The target is an acyl carrier protein from Actinomycetes: MTALVLQRLTELMVQCGDRDPAVDVALDDSIGDLSFEELGFDSLSLFNMCLQIENTYPVRLALDDVLAAETPNGLIDLVNENLSRSA

The starting binder is an antibody Fv: VH: EVQLVESGGGLVQPGGSLRLSCAASGFTVDDYYMHWVRQAPGKGLEWVASIRSGNGFKYYADSVKGRFTISADTSKNTAYLQMNSLRAEDTAVYYCAREKILGFMGYALAYWGQGTLVTVSS VL: DIQMTQSPSSLSASVGDRVTITCRASQSISSSLAWYQQKPGKAPKLLIYSASSLQSGVPSRFSGSRSGTDFTLTISSLQPEDFATYYCQQDYTFLYTFGEGTKVEIK

Predicted structure:
């Protein structure tokens, strides 16, 4: 099973389209430790992002764990931990 | 209206095989994880297997791994449980179930069929 | 495997009583816990999902709560139709596990 990496998550973040348009930060491989809030994502956009992850990867995400992730790298860690448990 | 109807239960000898069917209506089986849950007479509920045919992922309880195969046929909107090498402890009512919604926060089993009885006995 | 320890295994109560059933998970499962009701000869019925969310069509006398890995189903005023067996179930992982069940008998 292919692990989630920052480049792939960034692609999903761009595809979600729910980002605050006032935030002028490029979604590239340098943003892994910025919070989703700093990147212009709110709880609804994060929820939609998790739906896309679950459609692509065989994982189960818990709301409390997702909210605690705070950053793209945190979410990547959460998803990849779930993938290793599913394998 | 979501409906699930199981069929294919019956009496079988140890070592035998049966195929259970779960005919679905009101939704497309590819879009959801479908589950089999069984209940031995007078006992509690035991999860058996899950499939989402849209992504091809399948999961099995350790007690049935290598003996049972879950599958789905989209053209018939039906999930299946192929049960091989049956044992007396596989005797149970087998329920088909569907999750509440697809994905995040929707994993509880909101829809159940009526069940089909499998009896494994000499 | 995540084990779900459910208690009590059975109880007897009168109509109008407040009934509490508990489930403990062997590890953190966040709020990924469902409660089911099963009447004799019938399929289980979902009551509570996500630890505390009431399923559509379920009477408001049913409620769920979480404290860490401890989960509680409460029936605020037991009715005759609530005679049933109740199961908790974790859905935190794909390898679902159920509690052993609690049989509620009306005196």
């Amino acid at each position: 099973m292919t692990a989630l990496v920052l480049q792939r998550l960034t692609e999903l973040m761009v595809q979600c389209g729910d980002r605050d348009p006032a935030v002028d930060v490029a979604l590239d491989d340098s943003i892994g430790d910025l919070s989703f809030e700093e990147l212009g994502f709110d709880s609804l956009s994060l929820f939609n992002m998790c739906l896309q992850i679950e459609n692509t990867y065989p994982v189960r995400l818990a709301l409390d764990d997702v909210l605690a992730a705070e950053t793209p790298n945190g979410l990547i860690d959460l998803v990849n931990e779930n993938l290793s448990r599913s394998a | 209206e979501v409906q699930l109807v199981e069929s294919g239960g019956g009496l079988v000898q140890p070592g035998g095989s049966l195929r259970l069917s779960c005919a679905a209506s009101g939704f497309t089986v590819d879009d959801y994880y479908m589950h089999w849950v069984r209940q031995a007479p007078g006992k509690g509920l035991e999860w058996v297997a899950s499939i989402r045919s849209g992504n091809g992922f399948k999961y099995y309880a350790d007690s049935v791994k290598g003996r049972f195969t879950i599958s789905a046929d989209t053209s018939k909107n039906t999930a299946y449980l192929q049960m091989n090498s049956l044992r007396a402890e596989d005797t149970a009512v087998y329920y088909c179930a569907r999750e509440k919604i697809l994905g995040f926060m929707g994993y509880a089993l909101a829809y159940w069929g009526q069940g089909t009885l499998v009896t494994v006995s000499s | 495997d995540i084990q779900m320890t459910q208690s009590p295994s059975s109880l007897s109560a009168s109509v109008g009583d407040r009934v509490t059933i508990t489930c403990r998970a062997s590890q953190s499962i966040s709020s990924s816990l469902a409660w089911y009701q099963q009447k004799p000869g019938k399929a289980p019925k979902l009551l509570i999902y996500s630890a505390s969310s009431l399923q559509s069509g379920v009477p408001s006398r049913f409620s769920g709560s979480r404290s860490g890995t401890d989960f509680t189903l409460t029936i605020s005023s037991l009715q005759p139709e609530d005679f049933a067996t109740y199961y908790c179930q974790q859905d935190y992982t794909f390898l679902y596990t159920f509690g052993e069940g609690t049989k509620v008998e009306i005196k």

The site spans the target's helical residues from Ser43 to Thr56, a loop from Tyr57 to Ala62, and the helical Leu63, Asp64, Asp65 and Arg85. Binder residues carry H: (heavy chain) or L: (light chain), while target residues have no prefix. Numbering runs sequentially along each chain, not by an antibody scheme.

All structures and binding effects here come from computer prediction, not laboratory tests. Each step modifies the reference, meaning the best design so far.

## Step 1

L:Ser30, in CDR-L1, hydrogen-bonds to Asp64. Is it true that L:serine 30 to histidine would leave binding unaffected?

Prediction: No, binding would drop, and the reference stands. The model cannot place this variant reliably, so the cause is uncertain. A small side chain may fit better beside Asp64.

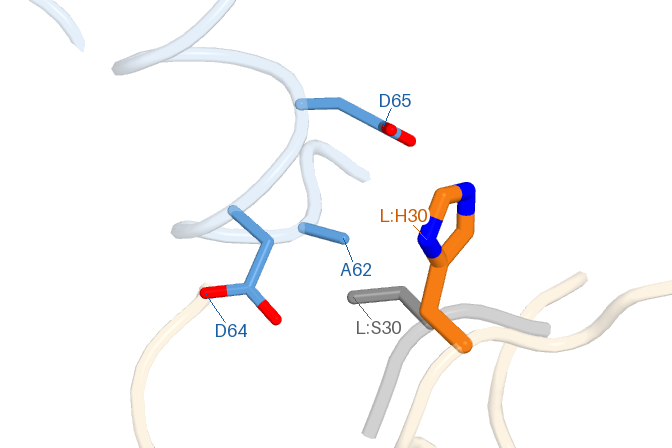
L:Serine 30 to histidine near Ala62, Asp64 and Asp65, with the old side chain gray, the new one orange and target residues blue. In every panel, a dashed line is a polar contact in that particular model; the text goes by what most predictions agree on, which may be fewer bonds.

## Step 2

H:Tyr33 in CDR-H1 grazes Arg60, while in CDR-H2, H:Arg52 hydrogen-bonds to Asn55 and H:Phe57 rests on Pro58. Would you expect H:tyrosine 33 to arginine, H:arginine 52 to tyrosine and H:phenylalanine 57 to leucine together to loosen the binder's hold?

Prediction: Yes, it loosens, and the trio is dropped. No dependable binding arrangement emerges, and no single substitution can be blamed.

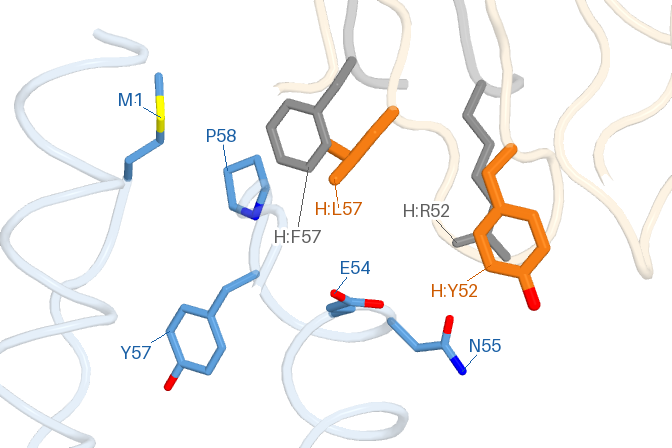
H:Phenylalanine 57 to leucine and H:arginine 52 to tyrosine, with Glu54, Asn55, Tyr57 and Pro58.

## Step 3

L:Phe94, in CDR-L3, lies against Pro58, Val59 and Arg60. Were the binder to carry L:phenylalanine 94 to isoleucine, how would it fare?

Prediction: Likely on par with the reference, which stays. Isoleucine touches only Arg60, and the salt bridge from framework L:Arg66 to Asp64 disappears. The phenyl ring's broader packing seems dispensable.

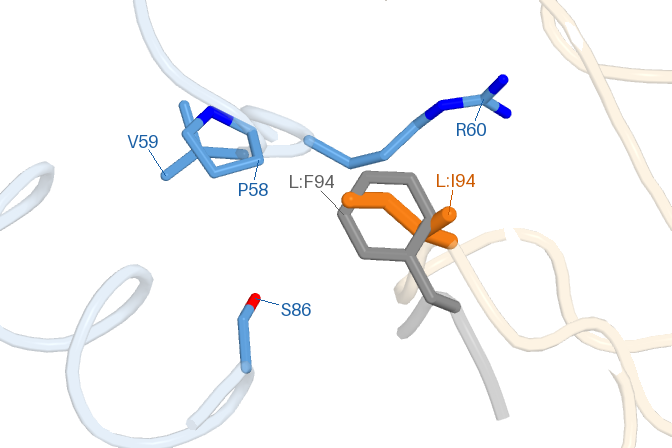
L:Phenylalanine 94 to isoleucine beside Pro58, Val59 and Arg60.

## Step 4

H:Arg52 hydrogen-bonds to Asn55. Would H:arginine 52 to lysine make a stronger or a weaker candidate?

Prediction: Neither; it seems equivalent and is not adopted. Lysine keeps the positive charge but only brushes Asn55, suggesting that arginine's bond adds little in this design.

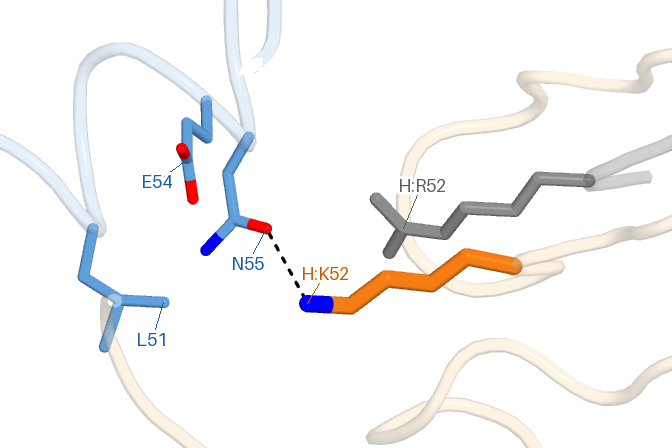
H:Arginine 52 to lysine near Leu51, Glu54 and Asn55.

## Step 5

L:Phe94 covers the loop from Pro58 to Arg60. Is it true that L:phenylalanine 94 to histidine would leave binding unaffected?

Prediction: No, binding would rise, and this becomes the reference. Histidine still packs on Arg60 and adds hydrogen bonds to it and to the Val59 backbone, which neither phenylalanine nor isoleucine can offer. These apparently outweigh losses elsewhere: H:Phe104 leaves Leu51 and loses its backbone bond to Glu54, and H:Tyr107 stops packing on Glu54.

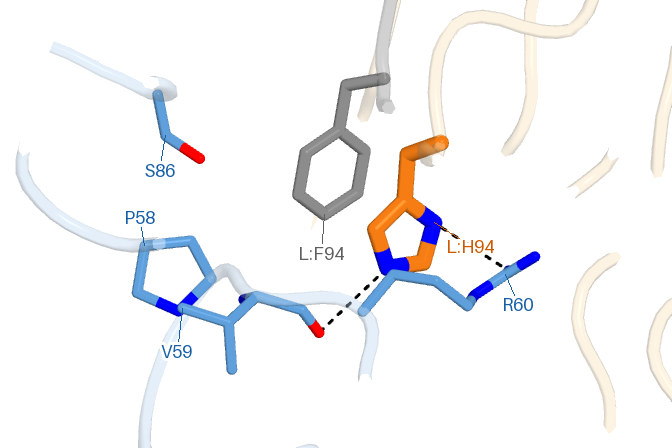
L:Phenylalanine 94 to histidine beside Pro58, Val59 and Arg60.

## Step 6

H:Met105, in CDR-H3, starts out against Phe47 and Leu63 but has no consistent contact in the present reference. Would you expect H:methionine 105 to leucine to loosen the hold?

Prediction: Yes, it loosens, so methionine stays. Leucine finds no lasting contact either, and H:Phe104 slips off Ala62. The branched side chain may suit this loop less well than flexible methionine.

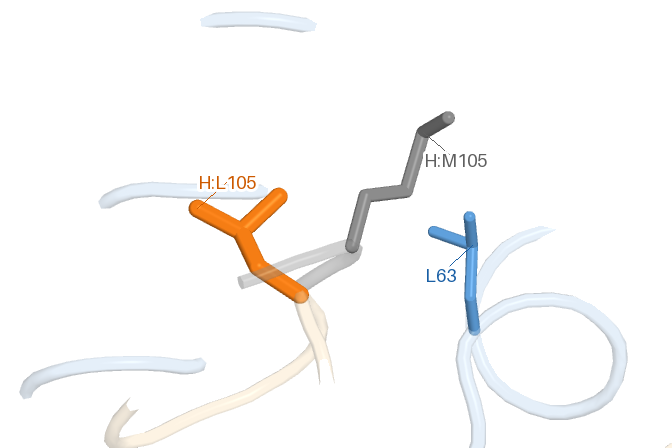
H:Methionine 105 to leucine, with Leu63.

## Step 7

H:Lys58 in CDR-H2 has no stable contact. H:Phe104 in CDR-H3 packs against Phe47, Cys50, Leu61, Ala62, Leu63 and Val66, and L:Tyr96 in CDR-L3 lies on Arg60 and hydrogen-bonds to it. Were the binder to carry H:lysine 58 to isoleucine, H:phenylalanine 104 to methionine and L:tyrosine 96 to phenylalanine, how would it fare?

Prediction: Likely on par with the reference, so none is kept. H:Ile58 stays clear, H:Met104 covers the same hydrophobic patch except Ala62, and L:Phe96 packs on Arg60 without bonding. An even result could conceal offsetting effects.

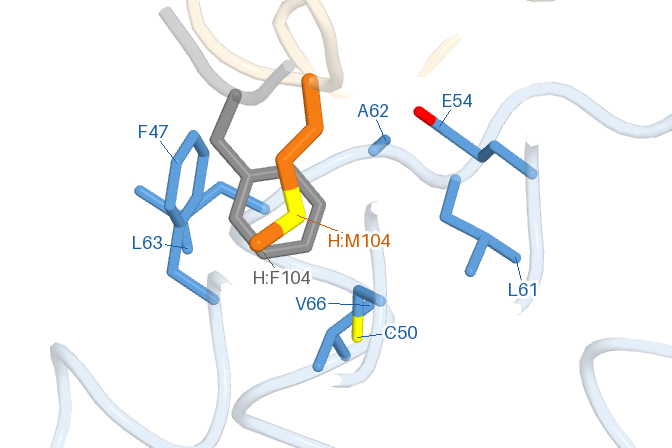
H:Phenylalanine 104 to methionine among Phe47, Cys50, Leu61, Ala62, Leu63 and Val66.

## Step 8

H:Phe57 now lies across Thr56, Tyr57 and Pro58. Would H:phenylalanine 57 to leucine alone make a stronger or a weaker candidate?

Prediction: Much weaker, it seems, and it is discarded. Leucine reaches only Pro58, while H:Asn55 loses its packing on the target's Asn55 and H:Phe104 leaves Ala62. This surface probably needs a broad, flat ring.

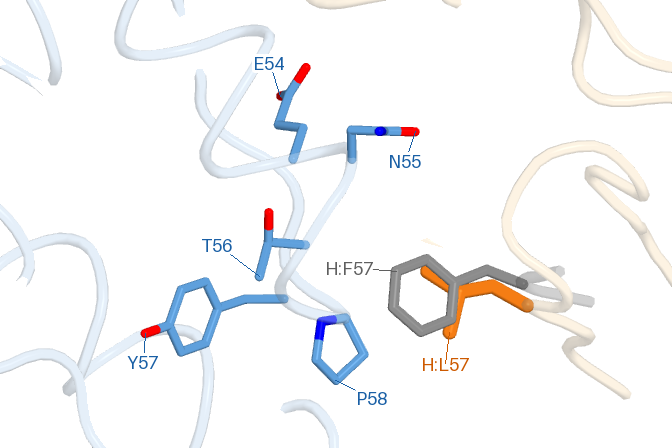
H:Phenylalanine 57 to leucine beside Thr56, Tyr57 and Pro58.

## Step 9

In the reference containing L:His94, H:Arg52 only skims Asn55. Is it true that H:arginine 52 to lysine would leave binding unaffected here?

Prediction: No, binding would rise, giving a new reference. Both H:Lys52 and H:Asn55 now hydrogen-bond to the target's Asn55. Since this substitution is neutral in step 4, its value seems to depend on whether the surroundings let lysine bond.

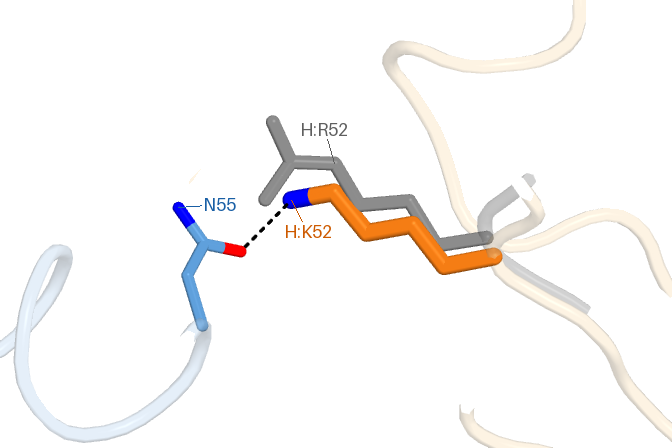
H:Arginine 52 to lysine next to Asn55.

## Step 10

L:Ser30 now sits lightly against Ala62, Asp64 and Asp65. Would you expect L:serine 30 to aspartate to loosen the hold?

Prediction: Yes, it loosens greatly, and serine remains. The new carboxylate presses on Asp64 and lies near Asp65, so repulsion is the likely cause. H:Phe104 also loses Ala62, and H:Tyr107 its hydrogen bond to the Leu61 backbone.

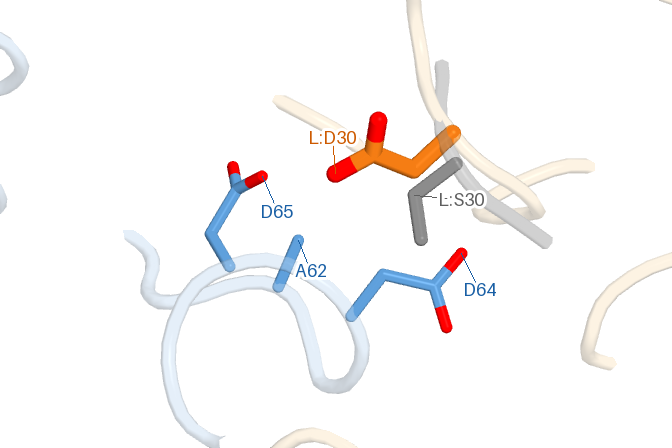
L:Serine 30 to aspartate near Ala62, Asp64 and Asp65.

## Step 11

H:Phe57 spans Thr56, Tyr57 and Pro58. Were the binder to carry H:phenylalanine 57 to valine, how would it fare?

Prediction: Likely far worse than the reference, which stands. The modelled complex is too uncertain to read contacts from. As with leucine, a smaller aliphatic side chain presumably cannot replace the ring.

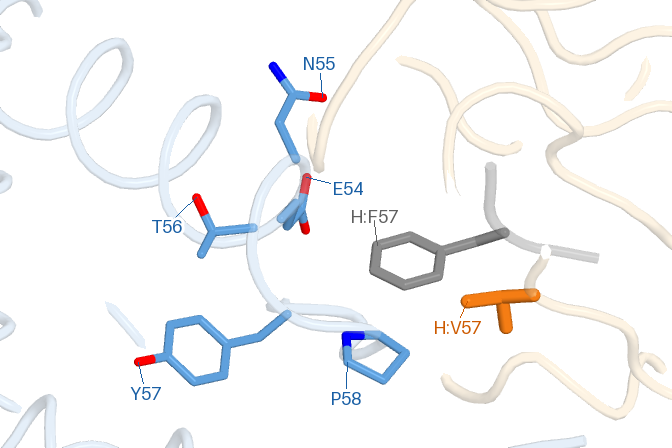
H:Phenylalanine 57 to valine beside Thr56, Tyr57 and Pro58.

## Step 12

L:Thr93, in CDR-L3, makes glancing contact with Arg60. Would L:threonine 93 to glutamate make a stronger or a weaker candidate?

Prediction: Weaker, it seems, so threonine stays. Glutamate forms no salt bridge with Arg60 despite the opposite charge. L:Ser30 and L:Arg66 regain their bonds to Asp64, but H:Phe104 loses Leu61 and Val66, and H:Tyr107 its bond to the Leu61 backbone. The CDR-H3 losses may outweigh the gains.

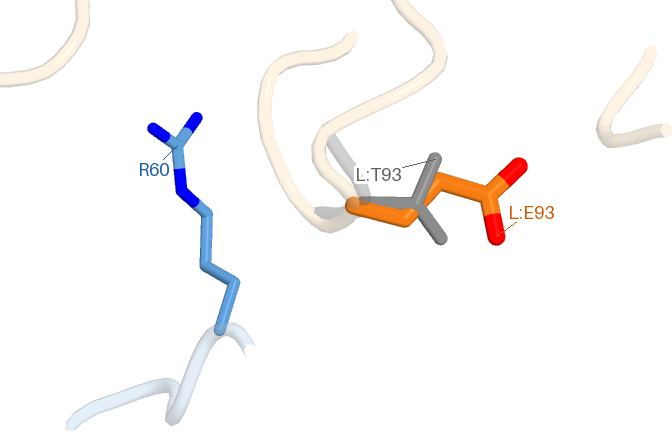
L:Threonine 93 to glutamate near Arg60.

## Step 13

H:Ile101 and H:Gly106 in CDR-H3 make no persistent contact, while L:Asp91 in CDR-L3 has a backbone hydrogen bond with Arg60. Is it true that H:isoleucine 101 to leucine, H:glycine 106 to alanine and L:aspartate 91 to asparagine would together leave binding unaffected?

Prediction: No, binding would rise, and all three enter the reference. H:Leu101 reaches Phe47 and Leu51, H:Ala106 stays off the target, and L:Asn91 only grazes Arg60. H:Glu99 gains a salt bridge to Arg60, and H:Met105 settles on Phe47 and Cys50 as H:Phe104 withdraws from Cys50, Leu61 and Ala62. The repacking and charge pairing plausibly help, but credit belongs to the set.

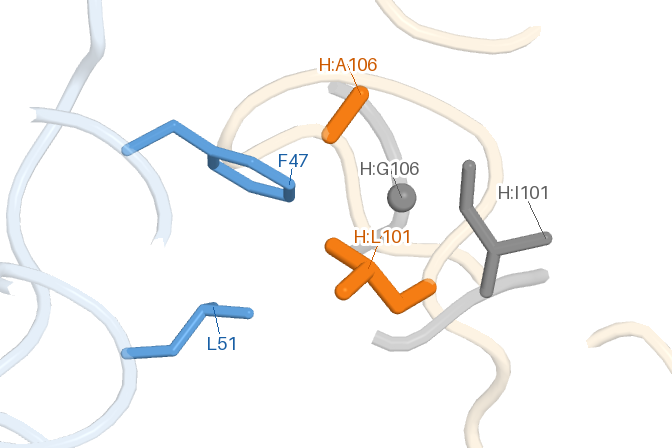
H:Isoleucine 101 to leucine and H:glycine 106 to alanine, with Phe47 and Leu51.

## Step 14

L:Tyr96 hydrogen-bonds to Arg60. Would you expect L:tyrosine 96 to phenylalanine alone to loosen the hold?

Prediction: Yes, it loosens greatly, and tyrosine is retained. Lacking the hydroxyl, the ring merely packs on Arg60. H:Phe104 recovers contacts with Cys50, Glu54 and Leu61, but H:Leu101 leaves Phe47 and Leu51, and H:Asn55 loses its bond to Asn55. The hydroxyl may stabilize this particular arrangement, since step 7 tolerates its loss in a different setting.

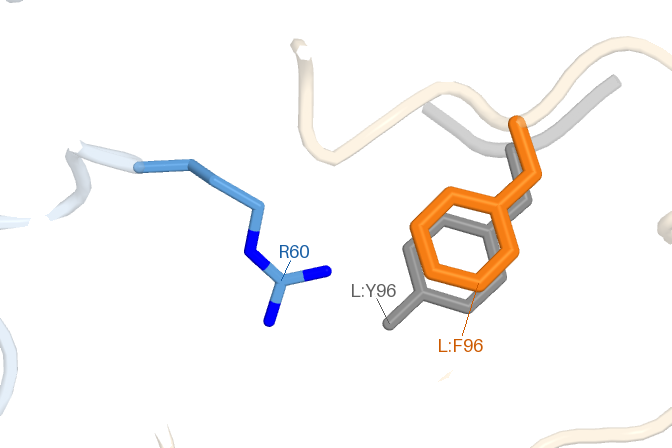
L:Tyrosine 96 to phenylalanine beside Arg60.

## Step 15

H:Gly103, in CDR-H3, just reaches Phe47. Were the binder to carry H:glycine 103 to leucine, how would it fare?

Prediction: Likely worse than the reference, so glycine stays. Leucine packs on Phe47, but H:Leu101 loses Phe47 and Leu51, and H:Met105 loses Glu54. The added bulk appears to displace useful neighbors.

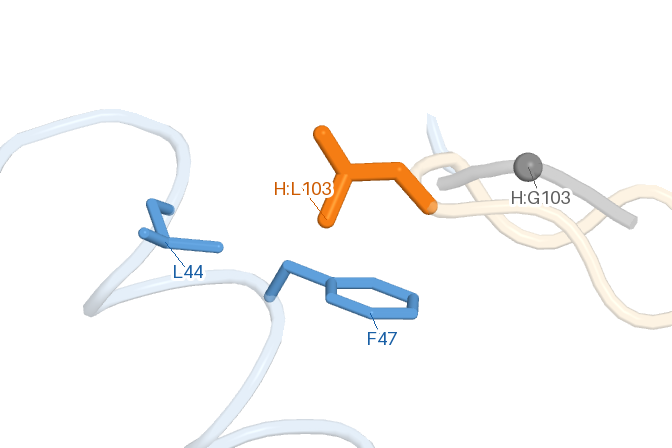
H:Glycine 103 to leucine near Leu44 and Phe47.

## Step 16

H:Phe104 packs on Phe47 and Leu63, H:Met105 contacts these plus Cys50, Glu54 and Leu61, and L:Tyr96 bonds to Arg60. Would combining H:phenylalanine 104 to methionine, H:methionine 105 to leucine and L:tyrosine 96 to phenylalanine make a stronger or a weaker candidate?

Prediction: Weaker, it seems, and the reference holds. H:Met104 loses Leu63, H:Leu105 misses Cys50 and Glu54, and L:Phe96 touches Arg60 without bonding. H:Leu101 also leaves the target, and L:Ser30 loses its bond to Asp64. Thinner packing and lost bonds probably both contribute, though their shares cannot be separated.

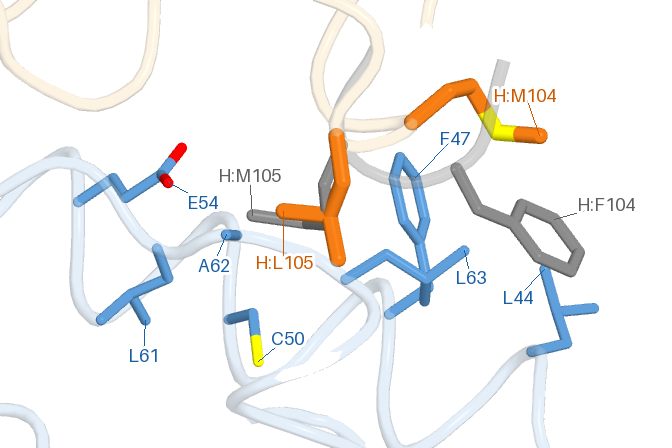
H:Methionine 105 to leucine and H:phenylalanine 104 to methionine near Phe47, Cys50, Glu54, Leu61 and Leu63.

## What the target wants

The best design overall comes from step 13: VH: EVQLVESGGGLVQPGGSLRLSCAASGFTVDDYYMHWVRQAPGKGLEWVASIKSGNGFKYYADSVKGRFTISADTSKNTAYLQMNSLRAEDTAVYYCAREKLLGFMAYALAYWGQGTLVTVSS VL: DIQMTQSPSSLSASVGDRVTITCRASQSISSSLAWYQQKPGKAPKLLIYSASSLQSGVPSRFSGSRSGTDFTLTISSLQPEDFATYYCQQNYTHLYTFGEGTKVEIK

It carries H:Lys52, H:Leu101, H:Ala106, L:Asn91 and L:His94. It is predicted to bind far better than the starting design, with a confidently modelled interface.

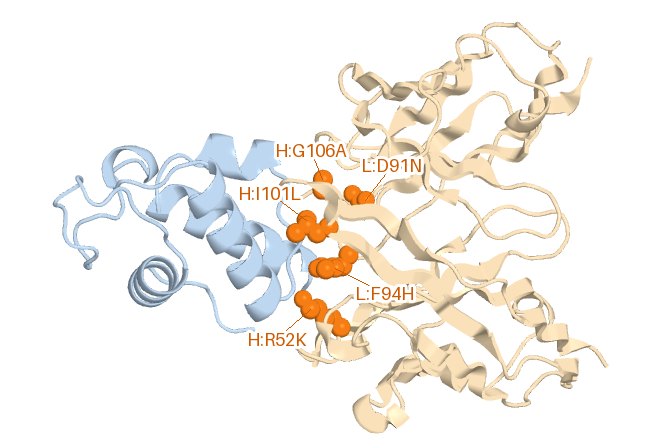
The final complex, with the target pale blue, the binder pale orange and side chains that differ from the start as orange spheres.

The predictions favor hydrophobic CDR-H3 side chains over Phe47, Cys50, Leu51, Leu61 and Leu63, supplied by H:Leu101, H:Phe104 and H:Met105. Around Arg60 they favor polar partners: acidic H:Glu99, the hydroxyl of L:Tyr96, and L:His94, which also bonds to the Val59 backbone. H:Tyr107 lies on Arg60 and bonds to Glu54.

On one flank, they favor aromatic H:Phe57 across Thr56 to Pro58, with H:Lys52 and H:Asn55 hydrogen-bonding to Asn55. On the other, small, neutral L:Ser30 and positive L:Arg66 meet Asp64, while L:Tyr92 bonds to Asp65.

The predictions argue against aspartate or histidine at L:30, glutamate at L:93, smaller aliphatic residues at H:57, leucine at H:103 or H:105, and removing the hydroxyl of L:Tyr96 from the final design.